# Mutations at an antibody interface with the sulfurtransferase TusA

The starting design was an antibody Fv modelled against TusA from Alphaproteobacteria, with its heavy chain mainly on a helical face and its light chain beside a leucine-rich loop. All structures and changes in binding were computed, not measured.

Target: MTQEAETLDALGLLCPLPVLKARKRLKAMPAGSLLRVLADDPAAIVDVPHFCSESGHELIGMEEAADHHVYLIRKNGGT

Starting design: VH: QVQLQQSGPELVRPGVSVKISCKGSGYTFTDSYIHWVKQSHAESLEWIGVIVPPGGVTNYNQKFKDKATMTVDISSSTAYLELARLTSEDSAIYYCARREHYEIPLDYWGQGTLVTVSS VL: DIVMTQTPKFLLVSAGDKVTITCKASQSVEDALTWYQQKPGQSPKLLIYYSSDRYTGVPDRFTGSGYGTDFTFTISTVQAEDLAVYFCQQSFRSPATFGGGTKVEIK

Co-folded model of the target and the binder:
């Protein structure tokens, strides 16, 4: 069954803070687990995919809500 | 070395627009955020906003949303700040500054562009 | 907007004196607090970020501390070259806001 995602509420935070907080949270998470990031700074649209590409974490999806985005990230199996 | 070179001073009449440039060199332009800061007096700094060069995505201080427009040209590694319908209250020094990705805030600043609005 | 109240506005000191500058945020900014130095005729220069981390090449006489709303910047033994205006800035929430600055003059 799909593991429930841990949620990081980064609404109202300036970039790059959503990514900095996501990086810190992911570091403590088991490989393969999921992190859901809520962010409303429009720069996160570019910032989060770039972070996932550099770190090797998988960006599963980006969901648009009314006033923010939800980024679903899978912790990579490496370190 | 990292350098942000801004365009020269502007002396303009009220009601016109100006466009300030900020050329980055010595680093990968798309690996940074470009911030713009207004300095009205020696002790008055205001954040205008940030632009992310890939995609040109912006986050404005709402105070400046109807005054300022930030853009980038990746091919020339240049960020721009356009100020519209200038008044004497827009007279200031305008700085660009970079933030390298996730690490260090505003570590390199341009030399500033003086904008003087006079009748 | 988060208001940054910076005190004092002005200091006249002698070389070798300790300088203490404070910034108080109207609501928590956690550790997203930066200190800049602006010497006469120059652009601001990064000294301390994330409340207490010293930027590369910044002398160890410059220190910062604090978390949440109350932040302190210290020059342990001020030197003539430290004549400048010092600013704090929060970058926790939009809009990023600066303190009102502290002008430090050395006799």
């Amino acid at each position: 069954m799909t593991q429930e995602a841990e949620t990081l509420d980064a609404l109202g935070l300036l970039c790059p803070l959503p990514v900095l907080k996501a990086r810190k949270r992911l570091k403590a998470m088991p490989a393969g687990s999921l992190l859901r990031v809520l962010a409303d700074d429009p720069a996160a649209i570019v910032d989060v995919p770039h972070f996932c590409s550099e770190s090797g974490h998988e960006l599963i999806g980006m969901e648009e809500a009314a006033d923010h985005h939800v980024y679903l990230i899978r912790k990579n199996g490496g370190t | 070395q990292v350098q942000l070179q801004q365009s020269g001073p502007e002396l303009v009449r009220p009601g016109v627009s100006v466009k300030i440039s900020c050329k980055g060199s010595g680093y990968t332009f798309t690996d940074s955020y470009i911030h713009w800061v207004k300095q009205s007096h020696a002790e008055s700094l205001e954040w205008i906003g940030v632009i992310v060069p890939p995609g040109g995505v912006t986050n404005y201080n709402q105070k400046f949303k109807d005054k300022a427009t930030m853009t980038v040209d990746i091919s020339s590694s240049t960020a721009y700040l356009e100020l519209a319908r200038l008044t004497s209250e827009d007279s200031a020094i305008y700085y660009c500054a970079r933030r390298e990705h996730y690490e260090i805030p505003l570590d390199y600043w341009g030399q500033g562009t003086l904008v003087t609005v006079s009748s | 907007d988060i208001v940054m109240t910076q005190t004092p506005k002005f200091l006249l000191v002698s070389a070798g004196d300790k300088v203490t500058i404070t910034c108080k945020a109207s609501q928590s900014v956690e550790d997203a607090l930066t200190w800049y130095q602006q010497k006469p005729g120059q652009s601001p220069k990064l000294l301390i970020y994330y409340s207490s981390d010293r930027y590369t090449g910044v002398p160890d006489r410059f220190t910062g501390s604090g978390y949440g709303t109350d932040f302190t910047f210290t020059i342990s033994t001020v030197q003539a070259e430290d004549l400048a205006v010092y600013f704090c800035q929060q970058s926790f929430r939009s809009p990023a806001t600066f303190g009102g600055g502290t002008k430090v003059e050395i006799k």

Numbering is sequential along each chain; residues not marked heavy or light belong to the target. Heavy CDR-H2 covered P42, A43 and V46, while heavy Y33 and heavy H101 hydrogen-bonded to D47 and H50, respectively. Heavy Y102 lay against V19, L20 and F51. Light CDR-L3 followed the loop from L11 to L14, and light E30 formed a salt bridge with K21.

## 1. Heavy Y33R + heavy H101M

Predicted affinity rose, making this mutant the running best. Heavy R33 replaced the tyrosine's hydrogen bond to D47 with a salt bridge, while heavy M101 gave up the histidine's contact with H50. Charge pairing with the aspartate plausibly outweighed that loss.

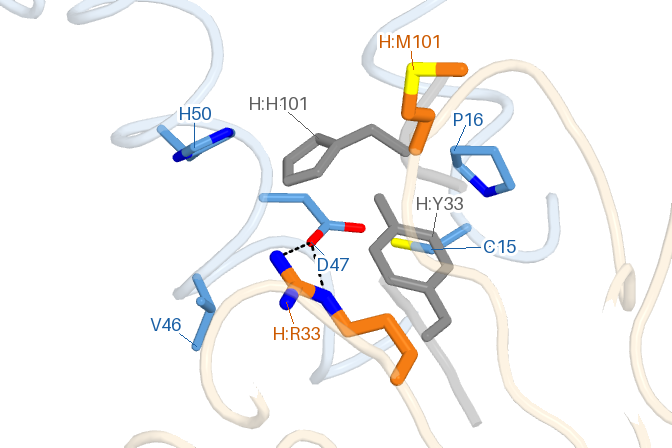
Heavy Y33R + heavy H101M near D47 and H50, with old side chains gray, new ones orange and target residues blue. Each close-up shows one of several predicted models, with close polar atoms joined by dashes; the text goes by what most predictions agree on, which may be fewer bonds.

## 2. Heavy V52E + light A96L

This mutant was predicted to bind far worse than the running best. Heavy V52 had rested against A43 and V46, and light A96 had grazed L14. The mutant could not be placed reliably, so its contacts are unknown, but a carboxylate would probably suit that nonpolar patch poorly.

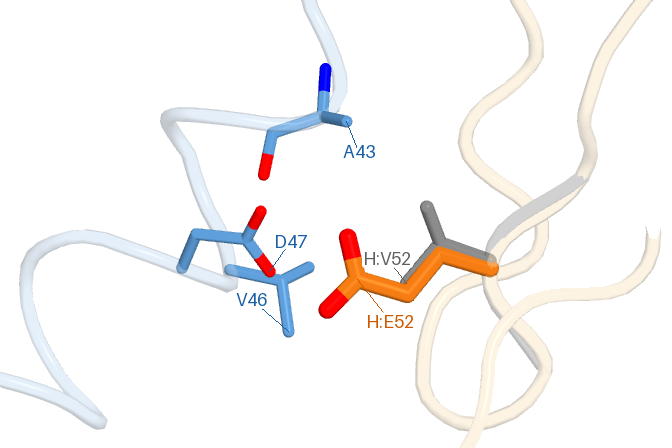
Heavy V52E laid onto the earlier pose, near A43, V46 and D47.

## 3. Heavy V52S + heavy Y102F + light Y50R + light S91F

The modelled interface deteriorated. Heavy S52 lost V46 and only brushed A43, and light R50 lost the tyrosine's contact with L20. Heavy F102 kept P16 and V19 and added H50, while light F91 remained marginal. Reduced nonpolar contact may explain the decline.

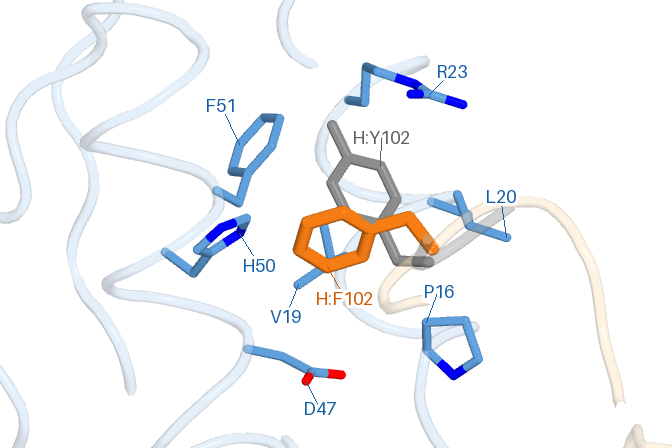
Heavy Y102F among P16, V19, H50 and F51.

## 4. Heavy V57Y + light S94G

The pair was predicted to bind better and was carried forward. Heavy V57 had reached only P42, whereas the tyrosine also covered I45 and V46. Light G94, like the serine, skimmed G12 and L14. Broader coverage of the hydrophobic helix face is the likelier cause, although neither mutation was tested alone.

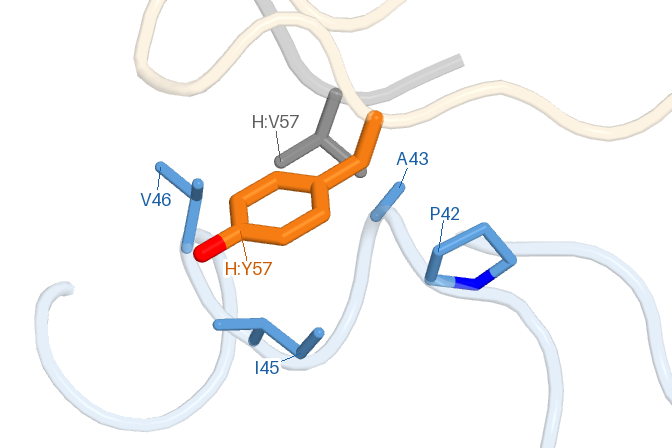
Heavy V57Y beside P42, I45 and V46.

## 5. Heavy R99Q + heavy M101R

Predicted affinity rose, and both mutations entered the running best. Heavy Q99 exchanged the arginine's P16 contact and D47 salt bridge for a hydrogen bond to the C15 backbone. Heavy R101 took over the bridge and lay against H50, which the methionine had by then reached. Heavy I104 gained P16, although heavy E103 lost its bridge to R23 and light Y50 loosened from L20. The exchange apparently preserved charge pairing while satisfying a backbone group.

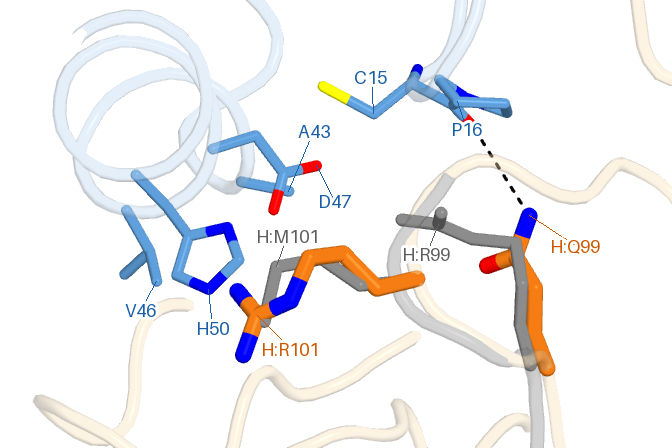
Heavy R99Q + heavy M101R near C15, D47 and H50.

## 6. Heavy R33H + heavy Y57F + heavy Y102R + heavy E103R

The modelled interface deteriorated sharply. Heavy H33 touched A43 but offered D47 a hydrogen bond instead of a salt bridge, and heavy F57 retained only I45. Heavy Y102 had nestled among V19, D47, H50 and F51, hydrogen-bonding to H50 and the F51 backbone. Its replacement paired with E54 but approached the positive R23. Heavy R103 stayed peripheral. Several losses probably added together.

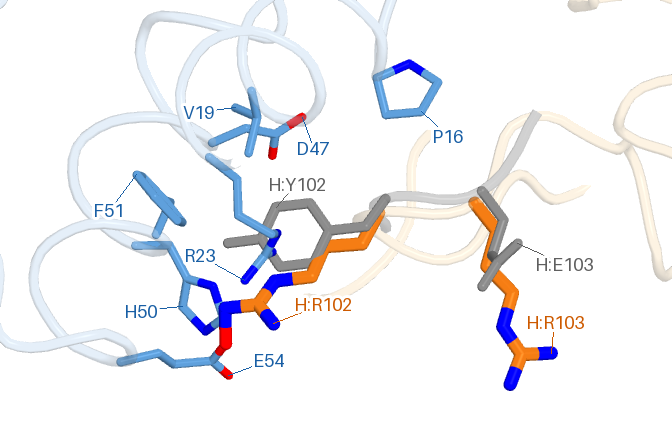
Heavy Y102R + heavy E103R near R23, H50, F51 and E54.

## 7. Heavy R101Y + light S91T

Predicted affinity fell steeply. Heavy Y101 lay against V46, D47 and H50 but could not form the salt bridge, while light T91 stayed at the margin of L14 and L17. Added surface contact appeared a poor substitute for positive charge beside D47.

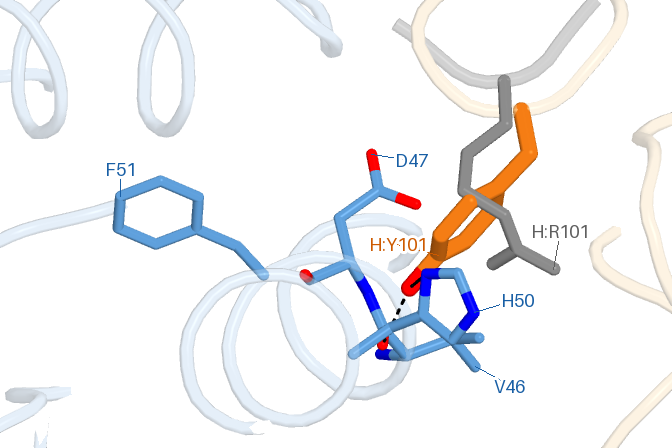
Heavy R101Y beside V46, D47 and H50.

## 8. Light S51A + light A96S

Predicted affinity was essentially unchanged, and the running best stood. Light position 51 had no stable target contact with either residue, and light position 96 only grazed L14, consistent with tolerance of small substitutions at both.

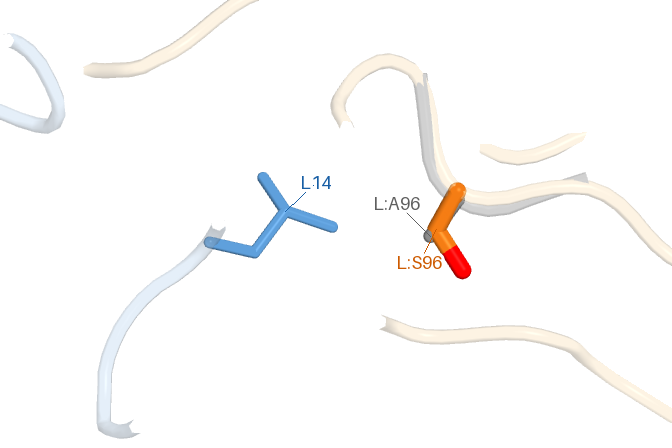
Light A96S near L14.

## 9. Heavy V52P + heavy Y57L

This mutant was predicted to bind much worse. Heavy P52 lost V46 and scarcely reached A43, while heavy L57 kept P42 but released I45 and V46. Both mutations withdrew cover from V46, suggesting that reach mattered here as well as hydrophobicity.

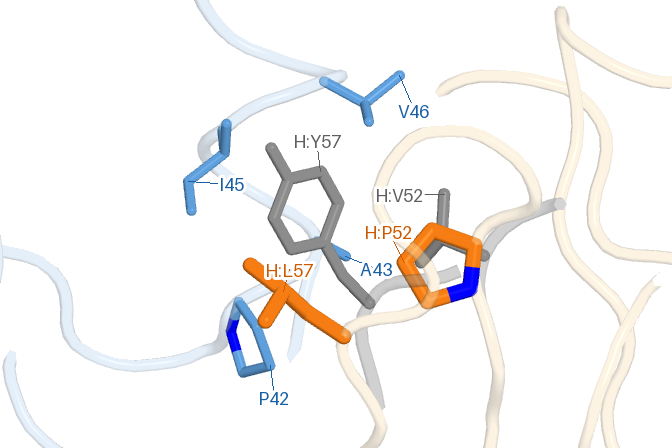
Heavy V52P + heavy Y57L facing P42, A43, I45 and V46.

## 10. Heavy R101V + light F92A

A large fall in predicted affinity followed. Heavy V101 lost the D47 salt bridge and most contact with H50. Light A92 preserved the backbone hydrogen bond to L14 but lacked the ring that had covered L13 and L17. Either loss could have been costly.

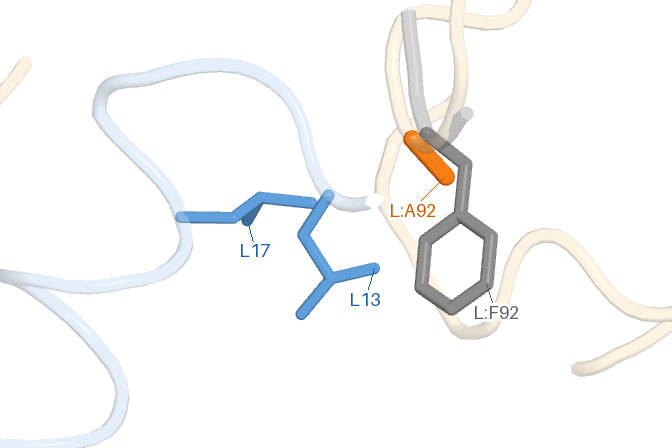
Light F92A beside L13 and L17.

## 11. Heavy I104L + light S91F

The modelled interface deteriorated. Leucine at heavy position 104 did not keep the isoleucine's contact with P16, hinting that side-chain branching mattered. Light F91 added no firm contact despite its size, and heavy N59 lost its hydrogen bond to D41.

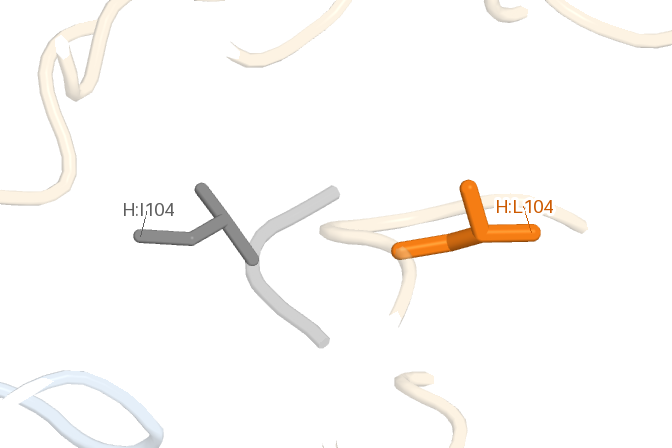
Heavy I104L, with the old binder laid onto the new pose and no target residue close enough to draw.

## 12. Heavy R33L + heavy Y102N

Predicted affinity fell markedly. Heavy L33 traded the D47 salt bridge for contact with P16. Heavy N102 still touched V19 and F51 and hydrogen-bonded to E54, but lost the tyrosine's bonds to H50 and the F51 backbone. Heavy I104 also left P16. The new contacts apparently could not compensate.

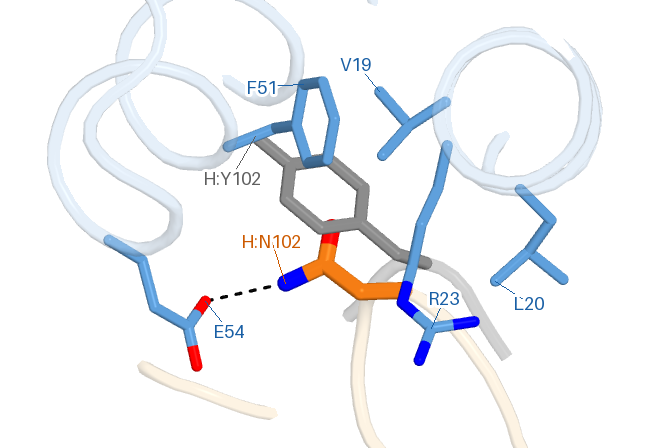
Heavy Y102N near V19, F51 and E54, with the old binder laid onto the new pose.

## 13. Heavy Y102E + light Y50L

The pair was predicted to bind far worse. Heavy E102 lost the tyrosine's contacts and placed a negative charge near E54, where repulsion probably compounded the damage. Light L50 shed a faint contact with L20, and the heavy N59 bond to D41 and heavy I104 contact with P16 also disappeared.

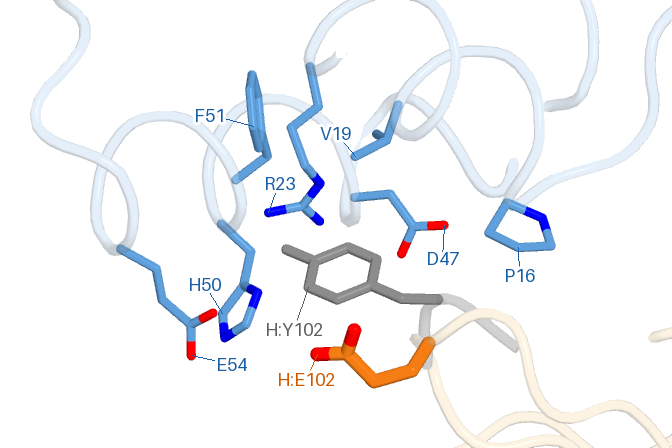
Heavy Y102E near V19, H50, F51 and E54.

## 14. Heavy P105E + light A32V + light S51A + light A96S

The modelled interface improved, and this mutant became the running best. Light V32 reached L17, which the alanine had not. Heavy E105, like the proline, made no lasting target contact. Nearby, heavy R101 gained a hydrogen bond to H50 and heavy Y102 left D47. Since light S51A + light A96S had been neutral in mutant 8, the added hydrophobic contact is a plausible cause, although an indirect effect of heavy P105E remains possible.

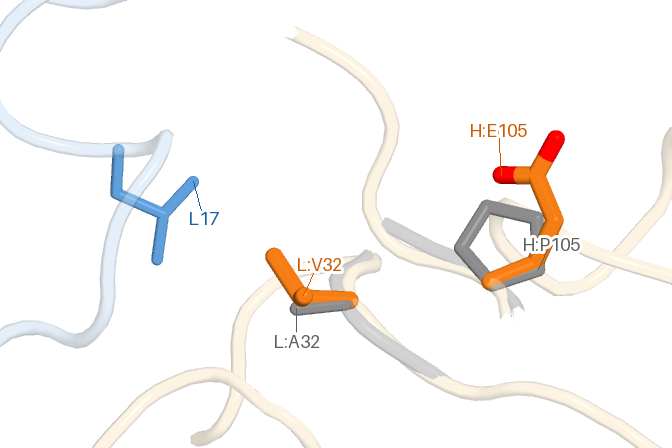
Light A32V + heavy P105E, shown with L17.

## 15. Heavy V52I + heavy Y102R

Predicted affinity fell. Heavy I52 preserved the contacts with A43 and V46. Heavy R102 again gave up the aromatic contacts and hydrogen bonds for a salt bridge to E54 close to R23, making it the likelier cause. With opposite charges flanking it, this site seemed to suit neither arginine nor glutamate.

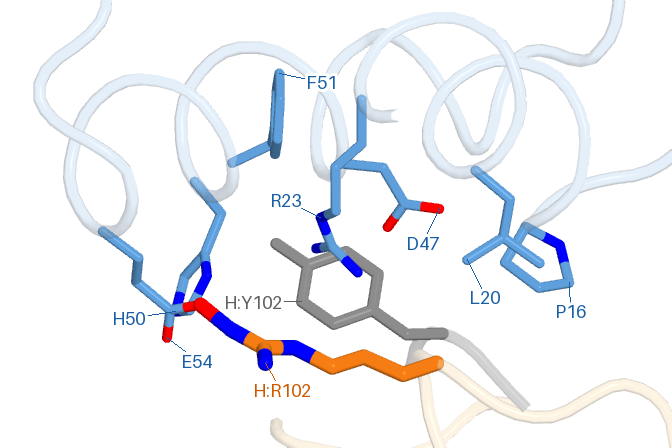
Heavy Y102R near R23, H50, F51 and E54.

## 16. Heavy R33Q + light R93N

This mutant was predicted to bind worse. Heavy Q33 lost the D47 salt bridge and merely brushed C15 and A43. Light N93 hydrogen-bonded to the backbone of G12 instead of L11 and lost L13. Heavy Y102 also shifted, gaining a bond to E54 but lying less closely against H50. Losing either arginine may have contributed.

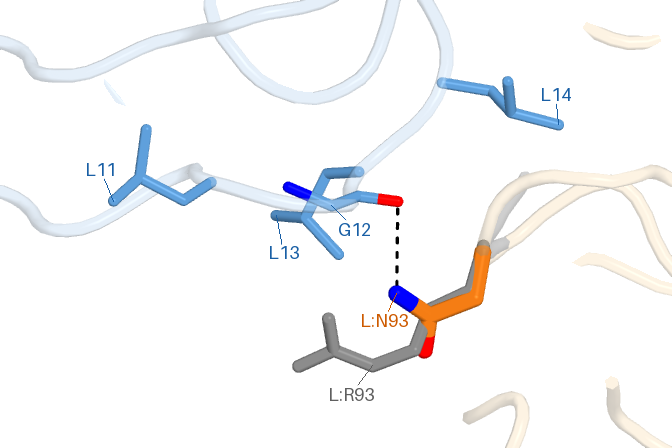
Light R93N beside L11, G12 and L13.

## 17. Light S91R + light S96L

The modelled interface deteriorated. Both serines had been marginal, whereas light R91 hydrogen-bonded to the C15 backbone and light L96 pressed against L14. Heavy N59 lost P42, but the contacts do not clearly explain the decline.

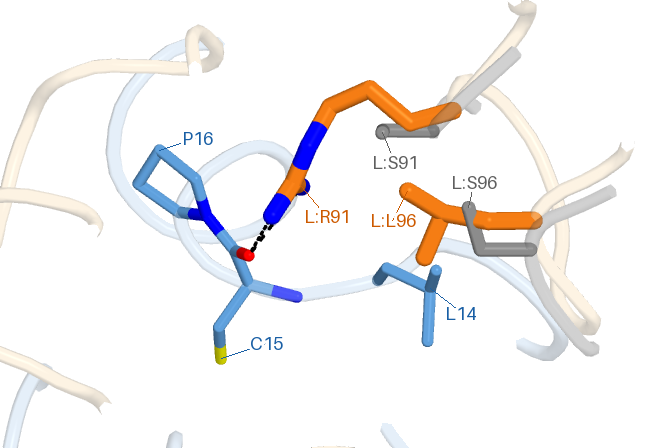
Light S91R + light S96L near L14, C15 and P16.

## Final design

Mutant 14 was the best overall, with a confidently modelled interface and much higher predicted affinity than the start. It carried heavy Y33R + V57Y + R99Q + H101R + P105E and light A32V + S51A + S94G + A96S.

Final sequence: VH: QVQLQQSGPELVRPGVSVKISCKGSGYTFTDSRIHWVKQSHAESLEWIGVIVPPGGYTNYNQKFKDKATMTVDISSSTAYLELARLTSEDSAIYYCARQERYEIELDYWGQGTLVTVSS VL: DIVMTQTPKFLLVSAGDKVTITCKASQSVEDVLTWYQQKPGQSPKLLIYYASDRYTGVPDRFTGSGYGTDFTFTISTVQAEDLAVYFCQQSFRGPSTFGGGTKVEIK

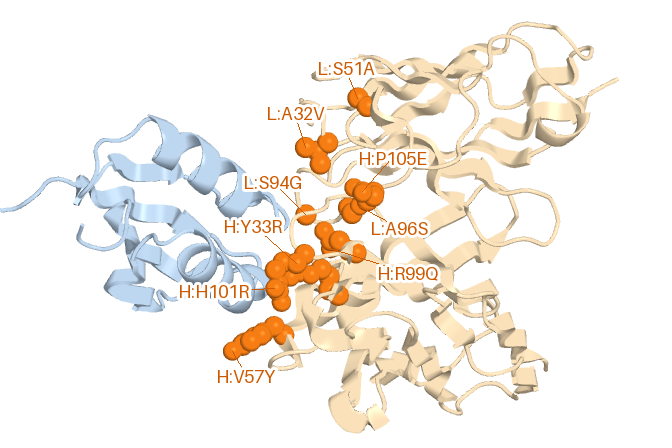
The final complex, with the target pale blue, the binder pale orange and side chains that differ from the start as orange spheres.

## What TusA wants from a binder

Although mutations were always tested in combination, the predictions favor positive charge at D47, supplied by heavy R33 and heavy R101, and a neutral aromatic hydrogen-bonder, heavy Y102, against V19, H50 and F51. They favor broad nonpolar cover of P42, A43, I45 and V46 by heavy V52 and heavy Y57. Around the loop, they favor hydrophobic side chains at P16 (heavy I104), L13 and L17 (light F92 and light V32), with backbone hydrogen bonds from heavy Q99 and light R93.

The predictions disfavor removing either arginine from D47, placing a charge at heavy position 102 between R23 and E54, or uncovering V46. Mutants that enlarged light position 91 or put leucine at light position 96 were all predicted to bind worse, so small residues appear the safer choice there.